Exploring a nanobody against a STAS domain-containing protein

The target is a STAS domain-containing protein from Actinomycetota: MGMALVHVTRIGTQVVVRLTGELGDAASAELDRAFDEVRVLASSLVAVDLQDVELVEGAGLDFIARLHACWRVKLLNAPTGLRARLASTG

The starting nanobody, numbered sequentially like the target: QVQLQESGGGLVQAGGSLRLSCAASAAIFSKYHFGWYRQAPGKERAAAAAALRSGSTIAADSVKGRFTISRDNAKNTVYLQMNSLKPEDTAVYYCAAFNLALDFPRYWGQGTQVTVSS

In silico complex, binder last:
């Protein structure tokens, strides 16, 4: 089980969600708390910073999908190959 | 070639119900999450509900408890069941397909009008 951190901040007019580590089912509670924070802070656009993501699966994929369902989402700093995996596994 | 096609819109009295359908090509249906979006006159298009590939669903606060989204794998169709309709639900409703890598839904339907009279 890897460490997972989800940090939500507001920068200007956009909300930035920074995902770090292994975002799977073990991170469900942290992801749910982060989603609630985004819902309070966001209006139309959410940026997701993926620079330090090691793995996204299960609850992590669901979290990103829930963001897409509610807001326009921009992915930032995706490690090599992750963007392609998100397009295919989503 | 039409990739998403909405149907089921119309005029309904407040308190009534409608079911919207979104028929998708087989190629799109299995690979994408689906959302229903709506655009009222003079307003920006906004998310109403989504059905994720995982089976999870989500609804905007304004429609939670009244709208239910579902997927029918046999028909490659996504449905939006709209109950307890209010005049403020009047809008053009769009079906859209999205994946997690793109900033904006990849495919959009043409839209279907829902008008709720008081």

Every structure here, and every gain, loss or tie, is a computed estimate rather than a measurement.

1. Q: What happens when the nanobody has serine in place of Ile58 in CDR2 and valine in place of Phe98 in CDR3? A: Predicted affinity decreases sharply. Ile58 grazes the target's helix at Arg66, Ala69 and Cys70, and Phe98 rests on its His68 and Ala69. The mutant has no reliable pose, perhaps because both swaps remove nonpolar bulk. The start remains the working design.

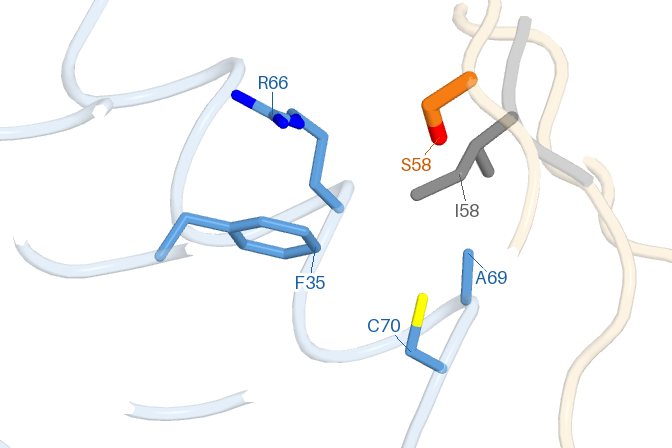
Serine in place of Ile58 near target Phe35, Arg66, Ala69 and Cys70, with the old side chain gray, the new one orange and target residues blue. Each close-up shows one of several predicted models, with close polar atoms joined by dashes; a bond that most other predictions lack is treated as absent in the text.

2. Q: How about tyrosine in place of Leu52 in CDR2, with glycine in place of Asn99 in CDR3? A: This mutant ranks far worse and is dropped. Leu52 lies against target Ala65 and Asn99 against target Ala87, but no dependable complex emerges after the swaps. Tyrosine may crowd the helix, or glycine may loosen CDR3.

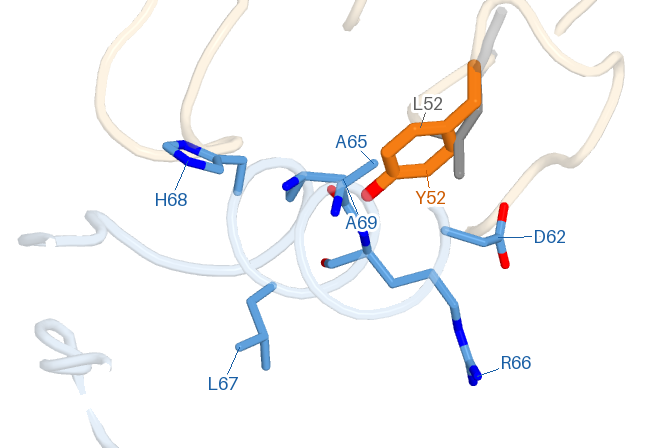
Tyrosine in place of Leu52, laid onto the earlier pose near target Asp62 and Ala65 through Ala69.

3. Q: What do aspartate in place of Asn99 and lysine in place of Arg106, both in CDR3, do? A: Predicted binding is improved, and both enter the working design. Asp99, similar in shape to asparagine, keeps the contact with target Ala87, while neither residue at 106 touches the target steadily. The contacts do not explain the gain.

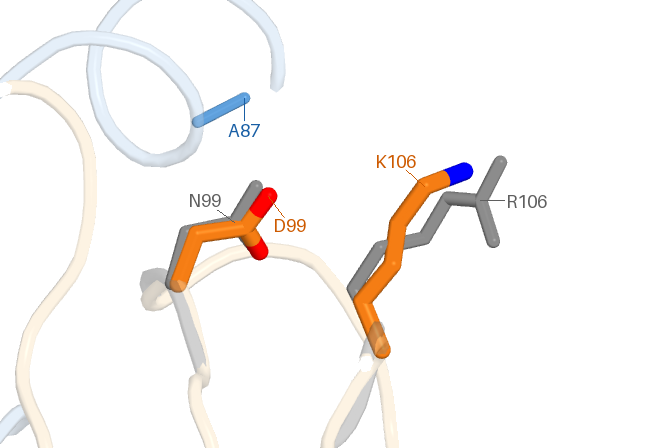
Aspartate in place of Asn99 and lysine in place of Arg106, with target Ala87.

4. Q: Does CDR3 benefit from glutamate in place of Asp99 and threonine in place of Leu102? A: The pair is predicted to be harmful and is not kept. Glu99 still meets target Ala87, and Thr102 brushes target His68 and Val73 just as leucine does. These unchanged contacts leave the loss unexplained.

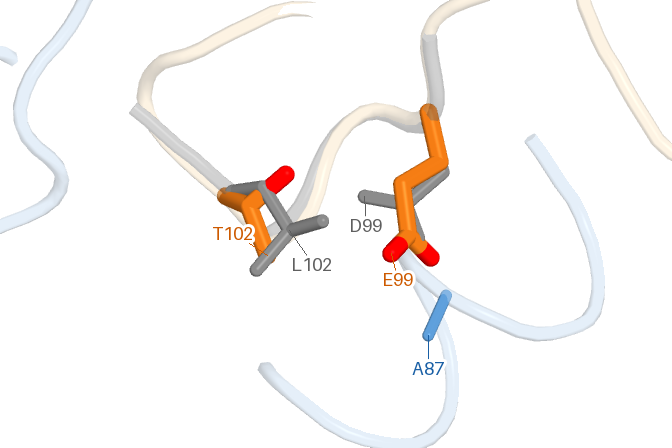
Glutamate in place of Asp99 and threonine in place of Leu102, with target Ala87.

5. Q: What of arginine in place of Lys31 in CDR1, phenylalanine in place of Leu52 and glutamate in place of Asp99? A: Together they are expected to hurt badly, so the working design stands. In it, Lys31 skims target Ala87, Asp99 leans on that same residue, and Leu52 covers target Asp62 and Ala65. The mutant cannot be placed with confidence. Glu99 appears in two losses running, though never by itself so far.

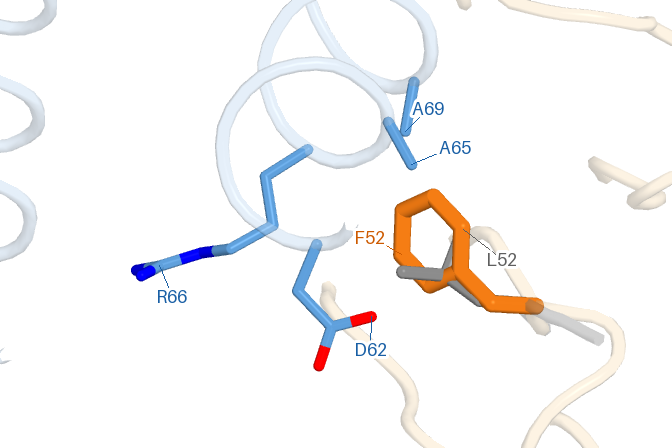
Phenylalanine in place of Leu52, laid onto the earlier pose near target Asp62, Ala65, Arg66 and Ala69.

6. Q: Suppose the nanobody takes phenylalanine in place of Leu52, tyrosine in place of Ile58 and, in CDR3, glycine in place of Pro105? A: Predicted affinity increases, and all three are carried forward. Phe52 trades target Asp62 for Arg66 and Ala69 while keeping Ala65. Tyr58 keeps target Cys70 and exchanges Arg66 for Phe35. Position 105 has no steady contact either way.

Elsewhere, binder Ala50 leaves target Ala69, whose backbone gains a hydrogen bond from framework Tyr37. Binder Asp103 adds a hydrogen bond to the target's Leu75 backbone and a salt bridge with its Arg83. Broad rings plausibly suit a helix face with small alanines, but no single swap can claim the gain.

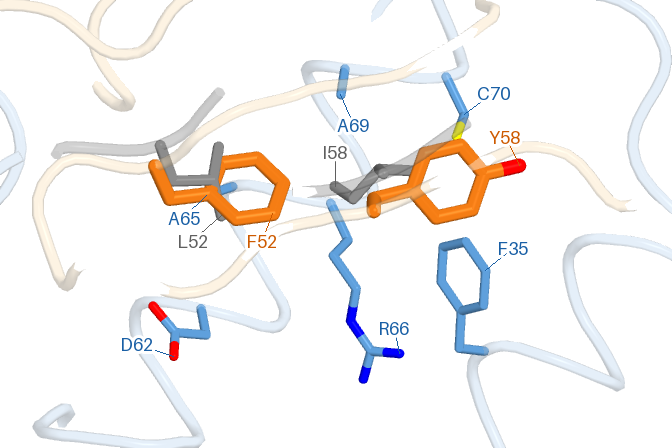
Phenylalanine in place of Leu52 and tyrosine in place of Ile58, with target Phe35, Asp62, Ala65, Arg66, Ala69 and Cys70.

7. Q: How does CDR2 respond to tyrosine in place of Phe52 and glycine in place of Ser56? A: Predicted binding is greatly reduced, and neither is adopted. Phe52 lies across target Ala65, Arg66 and Ala69, and Ser56 hydrogen-bonds to target Asp62. The mutant yields no trustworthy pose. Adding a hydroxyl at a largely nonpolar contact could be costly, as could removing one that serves the aspartate.

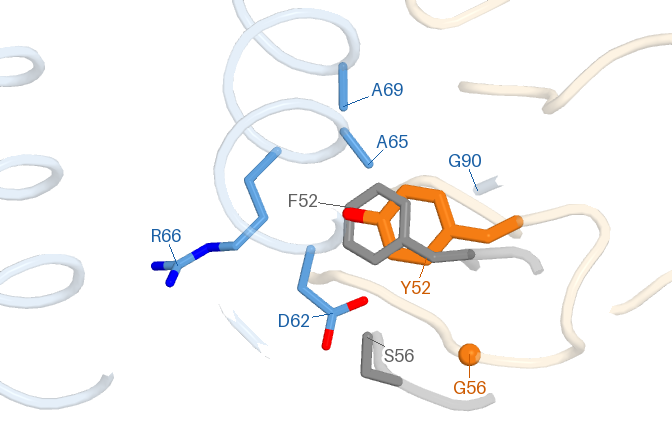
Tyrosine in place of Phe52 and glycine in place of Ser56, with target Asp62, Ala65, Arg66, Ala69 and Gly90.

8. Q: What follows from phenylalanine in place of Ser54 in CDR2 and tyrosine in place of Leu100 in CDR3? A: The mutant ranks much worse and is set aside. Leu100 nestles between two target helices, touching Leu61, Ile64, Ala65, His68, Leu86 and the terminal Gly90, and its backbone hydrogen-bonds to His68. Tyr100 loses both His68 and Gly90. Phe54 gives up serine's hydrogen bond to target Asp62 and lies against Gly58, Leu61 and Asp62.

The pose shifts. The binder's backbone at 54, 55 and 56 now bonds to Asp62, but its His33 loses target Gly90 and its Ala101 loses a hydrogen bond to target Arg83. The rings may be too bulky for the original fit.

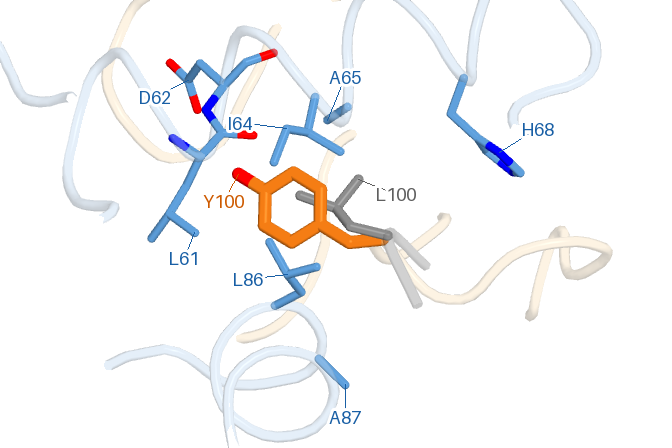
Tyrosine in place of Leu100, with target Leu61, Asp62, Ile64, Ala65, His68, Leu86 and Ala87.

9. Q: What about arginine in place of Ser56 and tyrosine in place of Phe98? A: Predicted binding is essentially unchanged, and the working design stays. Arg56 replaces a hydrogen bond to target Asp62 with a salt bridge. Tyr98 retains target His68 and Ala69 and adds a hydrogen bond to the Ala65 backbone. Meanwhile binder His33 stops packing against target Gly90, and Phe52 exchanges target Ala69 for Asp62, so gains and losses may cancel.

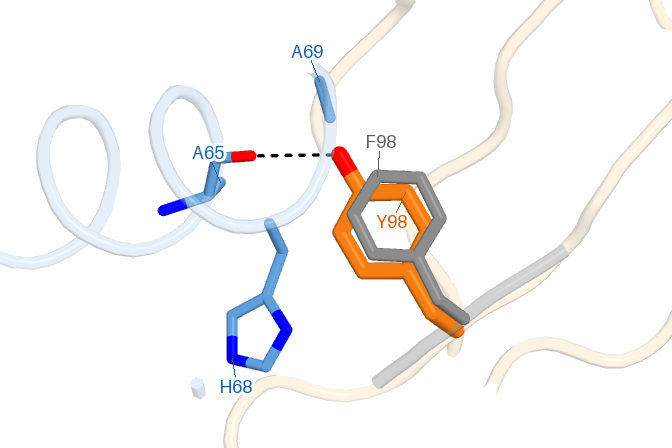
Tyrosine in place of Phe98, with target Ala65, His68 and Ala69.

10. Q: What does glutamate in place of Asp99 do by itself? A: Predicted affinity decreases steeply, so aspartate stays. Asp99 sits against target Ala87, whereas the mutant has no credible pose. The charge is the same, which suggests that the extra methylene suits this spot, or the loop's shape, poorly. It may also account for the losses in mutants 4 and 5.

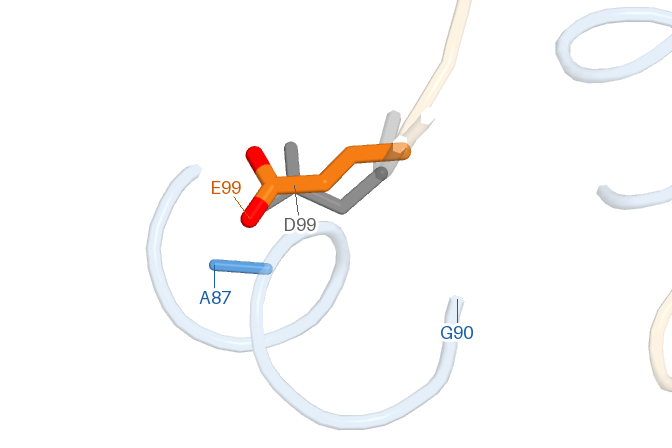
Glutamate in place of Asp99, laid onto the earlier pose near target Ala87 and Gly90.

11. Q: How do leucine in place of Phe52, tyrosine in place of Asp99 and tryptophan in place of CDR3's Phe104 fare? A: They are predicted to be very harmful and are discarded. Phe104 lies on the target's strand residues Leu45, Arg72 and Lys74, and pairs backbone to backbone with Val73. The mutant has no reliable placement. It shrinks the side chain covering target Ala65, Arg66 and Ala69 and enlarges those beside Ala87 and the strand, and any of these could be responsible.

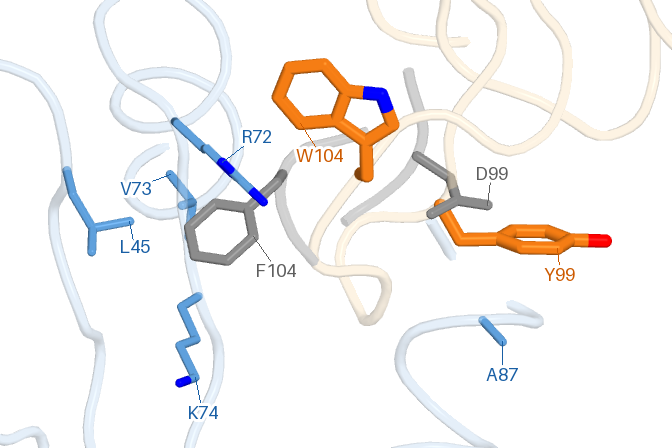
Tryptophan in place of Phe104 and tyrosine in place of Asp99, with target Leu45, Arg72, Val73, Lys74 and Ala87.

12. Q: What comes of threonine in place of Ile28 and arginine in place of Lys31, both in CDR1? A: The mutant ranks better and becomes the working design. Position 28 has no steady contact before or after, Arg31 loses lysine's faint touch on target Ala87, and binder His33 no longer packs against target Gly90. Nothing in these contacts accounts for the improvement.

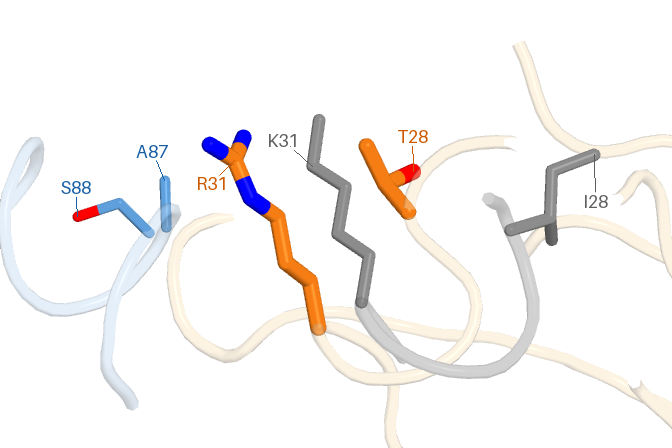
Arginine in place of Lys31 and threonine in place of Ile28, with target Ala87 and Ser88.

13. Q: What if phenylalanine stands in place of Tyr58 and asparagine in place of CDR3's Asp103? A: Predicted binding is reduced, and the swaps are left behind. The nanobody adopts a different pose, with Phe58 touching target Arg39 and Trp71 as well as Cys70. Asp103 contacts target Lys74, the Leu75 backbone and Arg83, but Asn103 meets only Thr89. A neutral amide cannot form the salt bridge to Arg83, so the lost charge is a plausible cause, though not an isolated one.

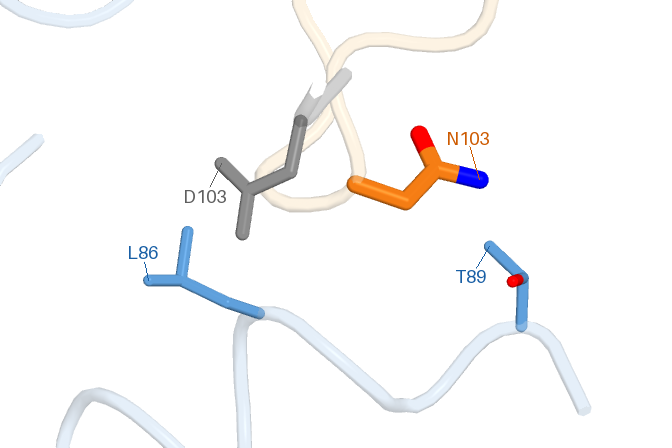
Asparagine in place of Asp103, with the old binder laid onto the new pose near target Leu86 and Thr89.

14. Q: What is the effect of glutamine in place of Phe52 alone? A: It is expected to hurt greatly, and phenylalanine stays. Gln52 hydrogen-bonds to the target's Asp62 backbone and keeps Ala65, but gives up Arg66 and Ala69. Binder His33 regains packing against target Gly90 while binder Arg53 loses it. One new polar bond apparently cannot replace a nonpolar surface spread along the helix.

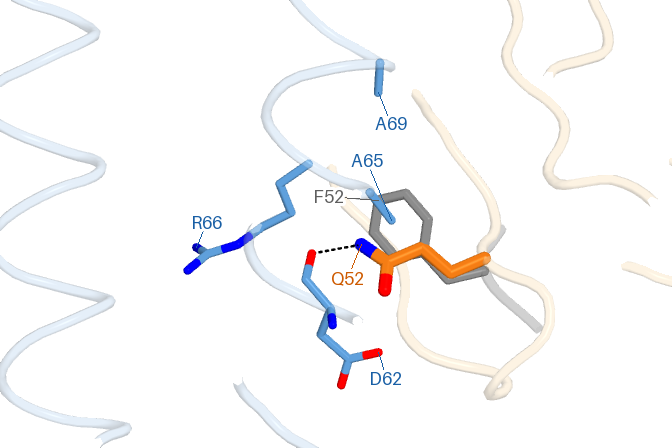
Glutamine in place of Phe52, with target Asp62, Ala65, Arg66 and Ala69.

15. Q: How about methionine in place of Ser54 and histidine in place of Phe98? A: Predicted affinity falls a long way, and neither is kept. No convincing pose remains. Methionine lacks the hydroxyl that Ser54 offers target Asp62, and histidine is smaller and more polar than the ring resting on target His68 and Ala69. Either could matter.

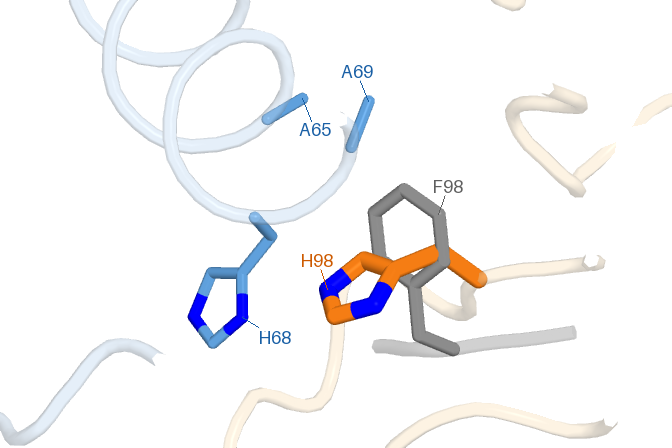
Histidine in place of Phe98, with target Ala65, His68 and Ala69.

16. Q: What happens with glycine in place of Arg53 in CDR2, asparagine in place of Asp99 and asparagine in place of Phe104? A: The mutant ranks worse and is passed over. Arg53 hydrogen-bonds to the target's Ser88 backbone and lies against Thr89 and Gly90, while Gly53 only grazes Gly90. Asn99 keeps target Ala87. Asn104 preserves the backbone pairing with target Val73 but loses all packing on the strand. Binder Leu100 gains a backbone bond to target Leu86, yet it and His33 lose their hold on Gly90. Stripping two large side chains probably costs too much contact.

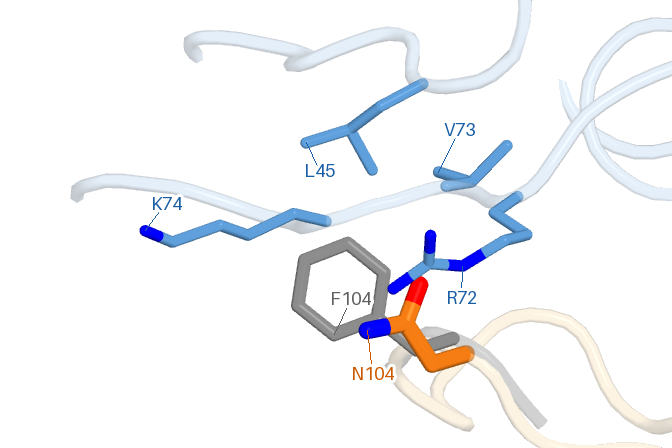
Asparagine in place of Phe104, with target Leu45, Arg72, Val73 and Lys74.

17. Q: What does threonine in place of Leu102 do on its own? A: It is predicted to be helpful and joins the working design. Both side chains only skim target His68 and Val73, so the contacts offer no explanation. A smaller, polar residue may simply suit a position with little to pack against. The result points to Glu99 as the likelier liability in mutant 4.

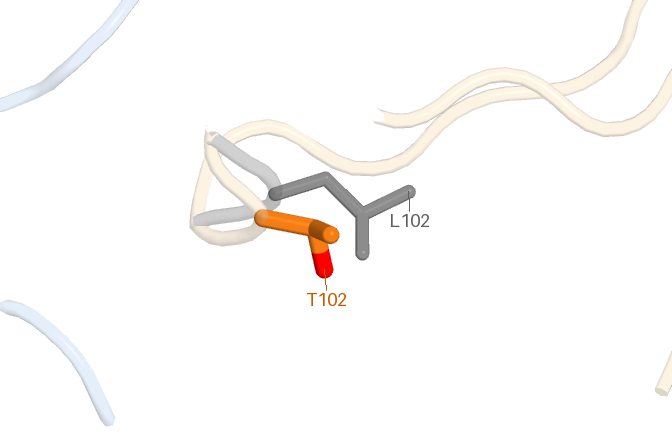
Threonine in place of Leu102, with no target residue close enough to be drawn.

18. Q: What about lysine in place of Tyr58, phenylalanine in place of Leu100 and proline in place of Phe104? A: Predicted binding is severely reduced, and the working design is retained. The mutant has no dependable pose. Lysine removes the ring lying on target Phe35 and Cys70, and phenylalanine may overfill leucine's niche between the helices. Proline lacks a backbone NH, which could disrupt the pairing with target Val73.

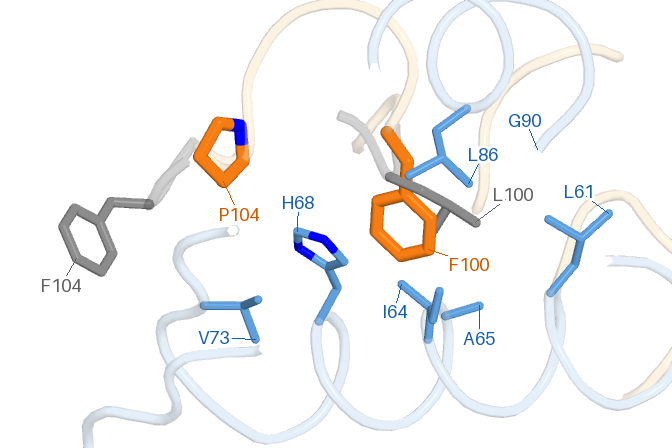
Phenylalanine in place of Leu100 and proline in place of Phe104, laid onto the earlier pose near target Leu61, Ile64, Ala65, His68, Val73, Leu86 and Gly90.

The best design overall is mutant 17: QVQLQESGGGLVQAGGSLRLSCAASAATFSRYHFGWYRQAPGKERAAAAAAFRSGSTYAADSVKGRFTISRDNAKNTVYLQMNSLKPEDTAVYYCAAFDLATDFGKYWGQGTQVTVSS

It carries Thr28, Arg31, Phe52, Tyr58, Asp99, Thr102, Gly105 and Lys106. It ranks far better than the start, and its interface is predicted with confidence.

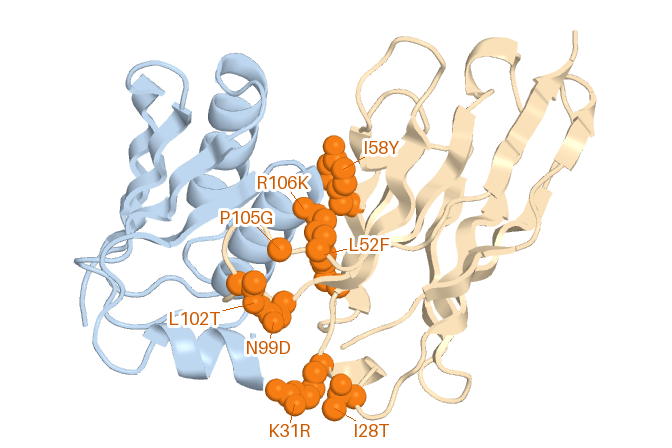
The whole final complex, with the target pale blue, the binder pale orange and side chains that differ from the start as orange spheres.

What does this target want from a binder? The predictions favor nonpolar cover over its helix from Leu61 to Cys70: binder Phe52 across Ala65, Arg66 and Ala69, Tyr58 on Cys70 and nearby Phe35, and phenylalanine, or perhaps tyrosine, at 98 on His68 and Ala69. They favor leucine at 100 between the helices, and phenylalanine at 104 along the strand, its backbone paired with target Val73.

Polar partners surround this core in the final model. Binder Ser54 and Ser56 bond to target Asp62, while binder Asp103 and framework Asp61 form salt bridges with target Arg83 and Arg39, respectively. Binder His33, Tyr37, Arg53 and Lys106 bond to the target's backbone at Gly90, Ala69, Ser88 and His68, in that order. A short aspartate is favored at binder position 99, and threonine over leucine at 102.

The clearest swaps to avoid are glutamate at 99 and glutamine at 52, each predicted to be very harmful alone. Tyrosine at 52, rings at 100, bulky residues at 54, loss of the ring at 104 and loss of charge at 103 also look unfavorable, though each is seen only alongside other swaps.